Scientist: The target is an AMP-binding enzyme from Actinomycetes: MDEVVSVSGQLVSLTEVRDTLLSHPFVAEADVCERADPRLGRSLAAAVVLGPGLTGDAALARDLLDAVREVLGGLARPRALGFVDRFAADLSPRARREALAVLLAGAGEEPLHLTWEQVIAAARP

The starting design is a 66-residue minibinder: MTAKEWLESVLRRYESDKRFFGSPDGEARYRSGDRALRERYRRFQRFARFERYDLRRIRRALRRLA

This is the structural model for those sequences.
Amino acid sequence: MDEVVSVSGQLVSLTEVRDTLLSHPFVAEADVCERADPRLGRSLAAAVVLGPGLTGDAALARDLLDAVREVLGGLARPRALGFVDRFAADLSPRARREALAVLLAGAGEEPLHLTWEQVIAAARP
Amino acid sequence: MTAKEWLESVLRRYESDKRFFGSPDGEARYRSGDRALRERYRRFQRFARFERYDLRRIRRALRRLA
């Protein structure tokens, strides 16, 4: 995926943000989307699936997002993160990102904990 | 798969990637490879960049799971 978005006038590669998240050893899968943001208008949000048996918390979420800032700069750092229990193939990658953008819209510093069923429910028909 | 098994598999994958991509020809191999090989190379490079932190995290977690 070579999707590029404009954040504050600078281009950010969603593929590079996702790959940075995937570099963390606890992360099994990752996705990145652009969402509506109450403070910034629009911002990036991330969703990660952790390896089996691993649990996410606010400290891990901060570490994941800060790794993006360190590698790609502050504009690339997502402003929200959700831990999702799994990703499945019954949504296309595009539909998944759209659903995640809805679920993570308005989310702040605390990570959300989401289920795949919630992602499906947020995906329109 | 358990958390311990997952973390051990991450270590094994990284060591395998290091051998595969760490030769003088590593970059050339990914350029001539398909999309999956290029994705594998990008994943290897990201882990290598954070190697010290990532290995510490894995080792600490494995001690807790022992």

How does it sit?

Colleague: Every structure and binding effect here is computed, not measured. The binder's M1, A3, W6 and L7 lie against the target loops around P25 and P52. Helix 3 and the following loop face target D19, S23 and V71, while helix 4 covers target H24, P25 and F26.

Scientist: So if I introduce R57I, does predicted binding go down?

Colleague: No, it goes up. In helix 4, arginine hydrogen-bonds to target H24 and forms a salt bridge with target D63. Isoleucine gives those up but lies against target H24, P25 and F26, whose rings probably suit a compact hydrophobic partner. This becomes the best design so far.

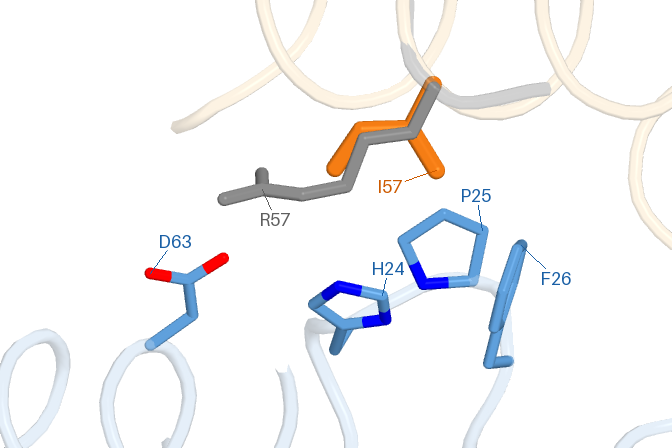
R57I beside target H24, P25, F26 and D63, with the old side chain gray, the new one orange and target residues blue. Only one of the repeated predictions is pictured each time, with dashes for its possible hydrogen bonds; a bond that most other predictions lack is treated as absent in the text.

Scientist: Should adding L7H, D54P and I58V be considered a predicted gain?

Colleague: No, a large loss, with no reliable bound arrangement. Beforehand, binder L7 touches target F26, and binder D54 and I58 touch target P25. Proline may disturb helix 4, or histidine may be too polar, but their effects can't be separated. None is kept.

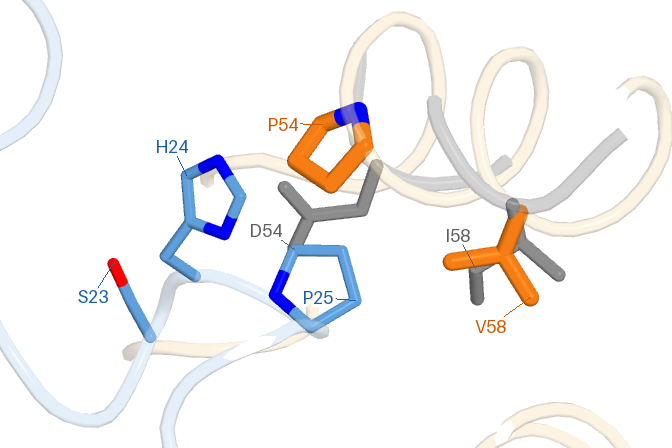
D54P and I58V laid onto the earlier pose, beside target S23, H24 and P25.

Scientist: Label W6S, V10L and I57Y together as gain, loss or neutral.

Colleague: A large predicted loss, again without a trustworthy placement, so they are dropped. Serine removes the broad ring that meets target A28, G51 and P52. Tyrosine might also crowd the target's H24 to F26 stretch, while binder V10 only grazes target P25 to begin with.

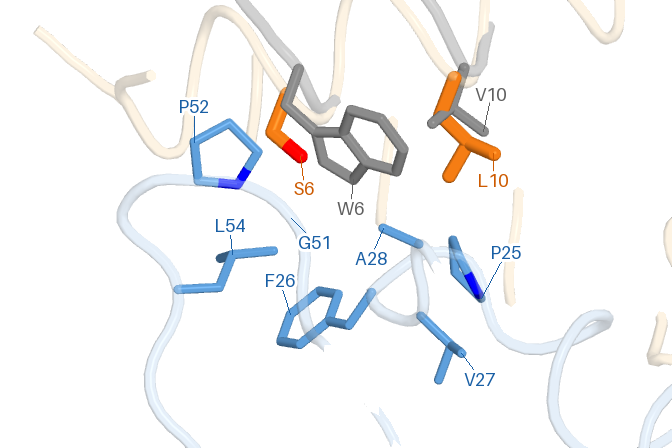
W6S and V10L laid onto the earlier pose, near target P25, A28, G51 and P52.

Scientist: True or false: D54N would cost the binder some predicted binding.

Colleague: False; it gains a great deal. Both side chains rest on target P25 from helix 4, but asparagine adds a hydrogen bond to the backbone of target S23. Its amide can donate a hydrogen where aspartate cannot, which plausibly explains the gain. D54N joins R57I in the best design so far.

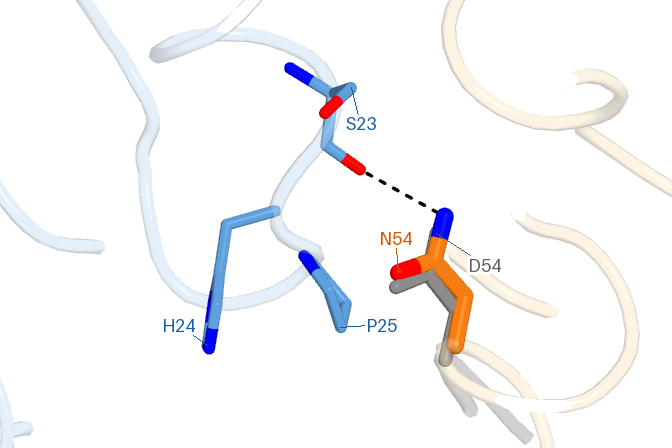
D54N beside target S23, H24 and P25.

Scientist: Would the binder be expected to bind better or worse after A36E?

Colleague: Neither, it should be similar. This helix 3 position has no lasting target contact with either side chain. Alanine stays.

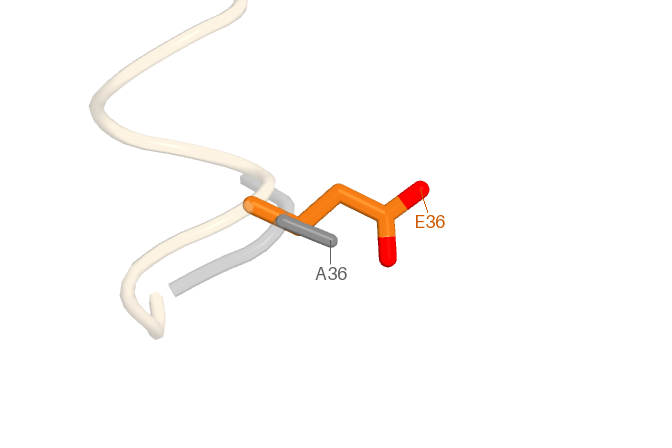
A36E, with no target residue close enough to draw.

Scientist: If I introduce F20Y, does modelled binding go down?

Colleague: No, it holds steady. With or without the hydroxyl, this helix 1 ring has no consistent partner on the target. The mutation isn't kept.

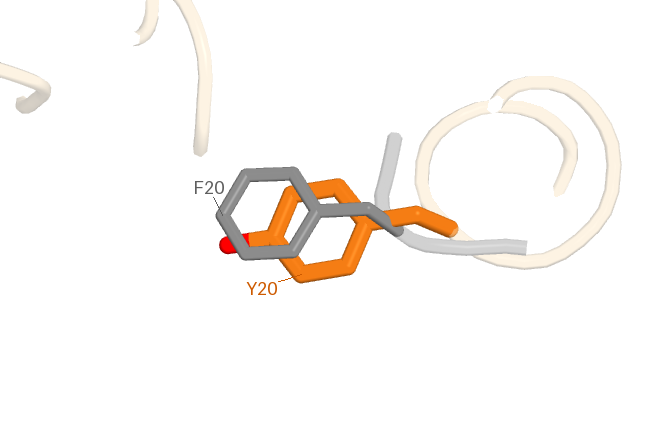
F20Y, with no target residue near enough to show.

Scientist: Should A3R with F50Y and A61K count as a predicted gain-of-binding variant?

Colleague: No, it loses heavily and has no dependable pose. Binder A3 sits against the target's P52 to L54 loop, binder A61 against target F26, and binder F50 against target S23 and V71. Long, charged replacements may fit the alanine sites poorly, though this round can't establish that. All are discarded.

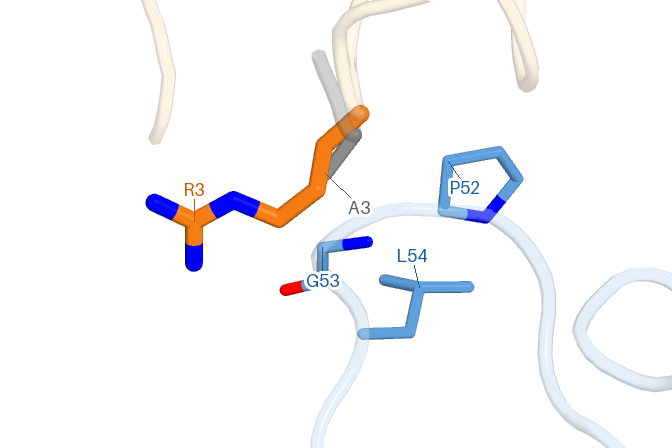
A3R beside target P52, G53 and L54.

Scientist: Gain, loss or neutral for S23T on the binder?

Colleague: Neutral, as predicted for binding. Neither serine nor threonine in this binder loop steadily engages the target, and serine stays.

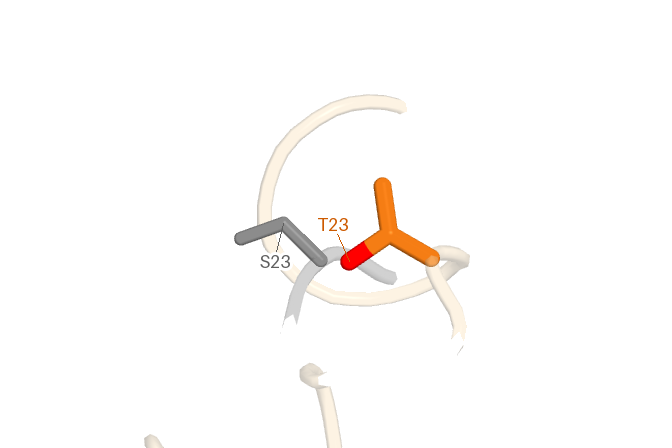
Binder S23T, with no target residue within drawing range.

Scientist: True or false: Q45R would cost some computed binding.

Colleague: False; binding is retained. Although helix 3 reaches the target, this position makes no stable contact before or after. Q45R isn't carried forward.

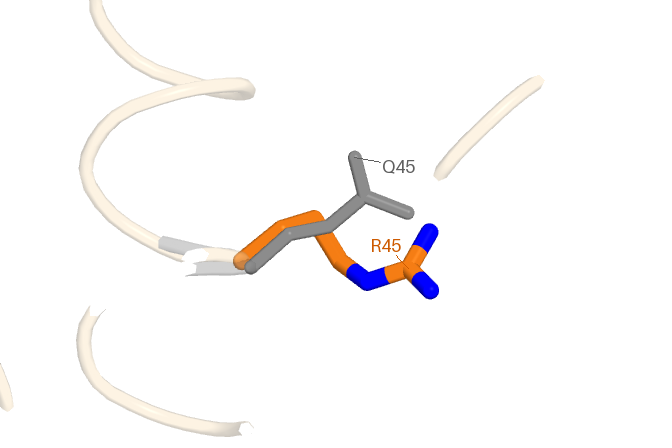
Q45R, with no target residue close enough to appear.

Scientist: Better or worse after W6Y, Y53F and N54F?

Colleague: Worse, by prediction. The smaller ring at binder position 6 keeps target G51 and P52 but trades target A28 for L54. Binder position 53 loses its faint contacts. Phenylalanine at 54 still covers target P25 but cannot make the hydrogen bond to target S23, a plausible contributor given D54N. The set is rejected.

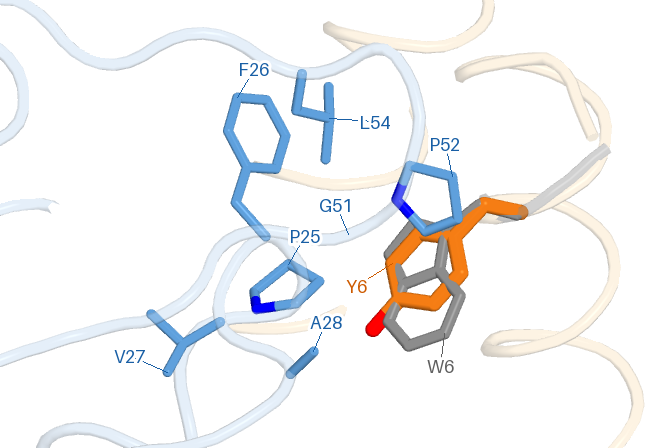
W6Y near target A28, G51, P52 and L54.

Scientist: So if I introduce L7M, F47Y and R49K, does predicted binding go down?

Colleague: Yes, it drops sharply. Methionine keeps target F26 but loses target L54, tyrosine settles against target S23 and P25, and lysine still meets target V71. Binder R46 also loses its salt bridge to target D19, although binder R42 gains one. No single cause stands out, and none is kept.

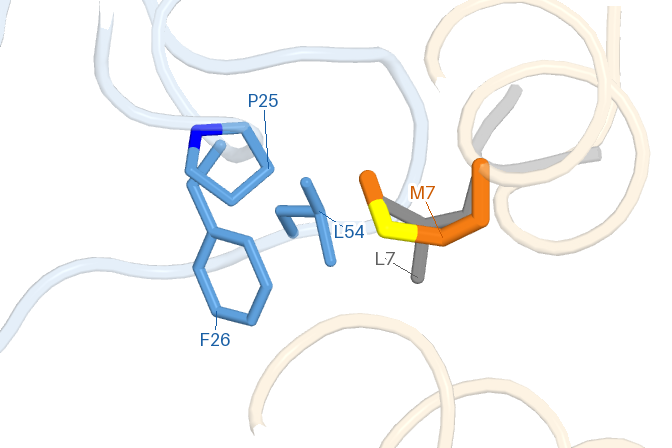
L7M beside target P25, F26 and L54.

Scientist: Should A3V be considered a gain in modelled binding?

Colleague: No, it loses binding. Valine still touches target G53 and L54, but the backbone-to-backbone hydrogen bond with target P52 disappears. Its branched side chain probably holds the chains apart, and added contact between binder V10 and target P25 doesn't compensate. Alanine stays.

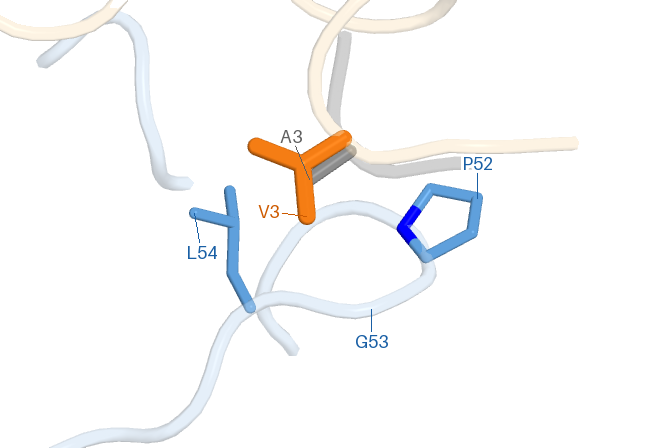
A3V beside target P52, G53 and L54.

Scientist: How would you label S16A, L37T and Y53K together?

Colleague: A predicted gain, which the contacts don't explain. Binder positions 16 and 37, in helices 1 and 3, have no regular target contact either way. In helix 4, tyrosine only brushes target H24 and D63, and lysine holds neither. All three enter the best design so far, with no individual credit.

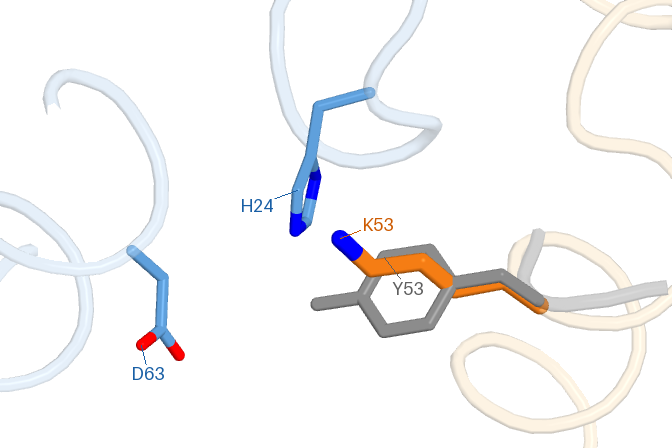
Y53K with target H24 and D63.

Scientist: True or false: F50H would weaken predicted binding.

Colleague: False; it stays about the same. Histidine in this loop only skims target S23 and V71, where phenylalanine packs, and binder R49 loses contact with target V71. That suggests a tolerant part of the interface. Phenylalanine is retained.

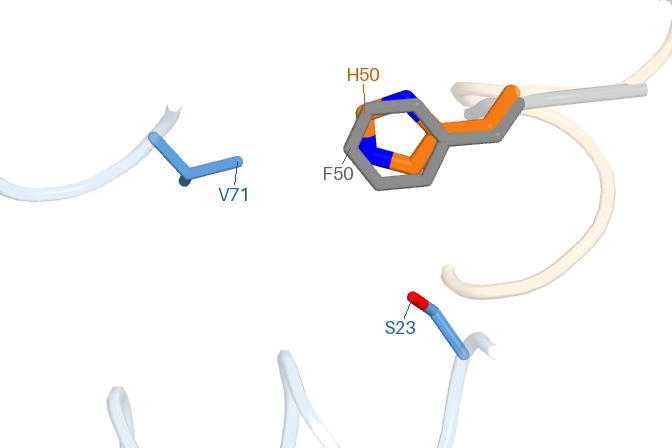
F50H beside target S23 and V71.

Scientist: Would the binder fare better or worse after A3W, R46H and A61V?

Colleague: Far worse in the prediction. Tryptophan reaches target F26 and L54, but the backbone bond to target P52 is lost, as with A3V. Histidine exchanges the salt bridge with target D19 for a hydrogen bond to target E16, while valine still touches target F26. Either lost bond could matter. The mutations are dropped.

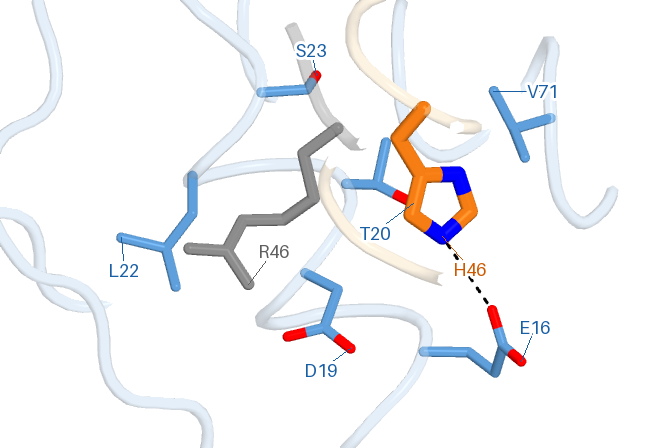
R46H near target E16, D19, T20, L22 and S23.

Scientist: If I introduce F20Y into the current design, does computed binding fall?

Colleague: No, it holds steady again. Neither ring makes a lasting target contact, and phenylalanine remains.

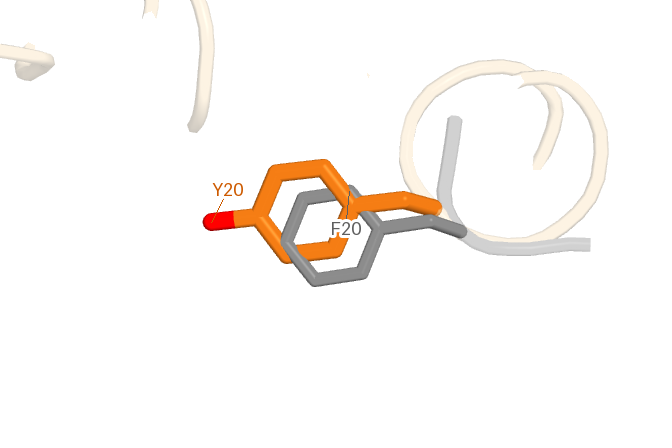
F20Y, with no target residue close enough to draw.

Scientist: Is T2S with F47Y and A61E a predicted gain-of-binding variant?

Colleague: No, it loses binding. Binder position 2 still just grazes target P52, and tyrosine leans on target S23. Glutamate puts a charge against hydrophobic target F26 and L54, probably a poor match. Binder R46 also loses its salt bridge to target D19, so the cause is uncertain. Nothing is kept.

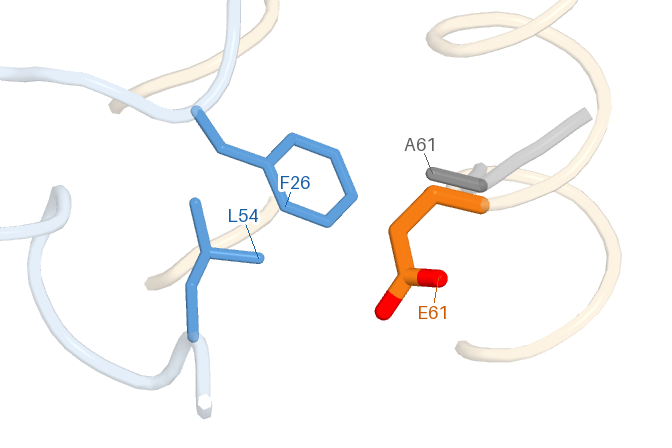
A61E beside target F26 and L54.

Scientist: Label R46K, F47Y and I58M together as gain, loss or neutral.

Colleague: A predicted loss. Lysine's salt bridge goes to target E16 instead of D19, and it no longer touches target L22 and S23. Tyrosine meets target S23 and P25, and methionine keeps target P25. Positive charge alone may not replace arginine, though the other mutations could be responsible. These are also set aside.

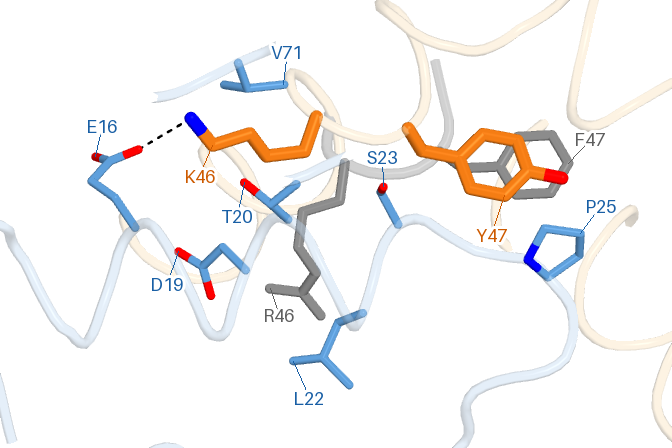
R46K and F47Y near target E16, D19, L22, S23 and P25.

Scientist: Which design comes out best overall?

Colleague: The one carrying S16A, L37T, Y53K, D54N and R57I, predicted to bind far better than the start, with a confidently modelled interface: MTAKEWLESVLRRYEADKRFFGSPDGEARYRSGDRATRERYRRFQRFARFERKNLRIIRRALRRLA

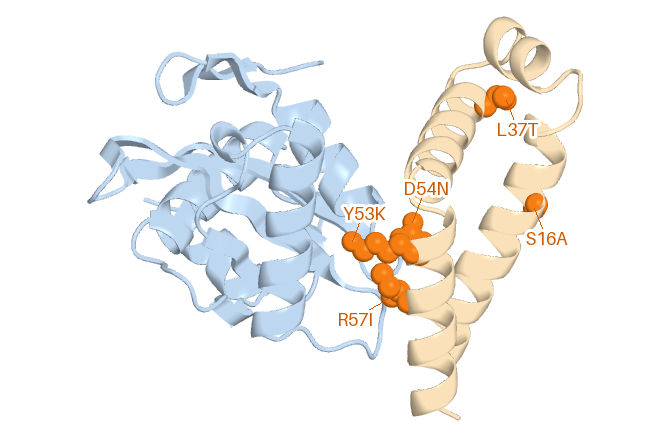
The final complex, with the target pale blue, the binder pale orange and side chains that differ from the start as orange spheres.

Scientist: So what does this target want from a binder?

Colleague: The predictions favor hydrophobic cover over the target's H24 to F26 loop, with a hydrogen-bond donor for the backbone of target S23. Binder I57 and N54 supply these, each supported by a single mutation. They also favor a small residue at binder position 3, where alanine permits the backbone bond to target P52.

Less certainly, since the evidence comes from combined mutations, they favor keeping the binder's broad W6 ring, nonpolar L7 and I58, small A61, and R46 paired with target D19. Single changes away from the interface make little predicted difference. The changes to avoid are bulk at binder position 3 and, more tentatively, charge at 61, proline in helix 4, and F47Y, which appears only in losing combinations and never alone.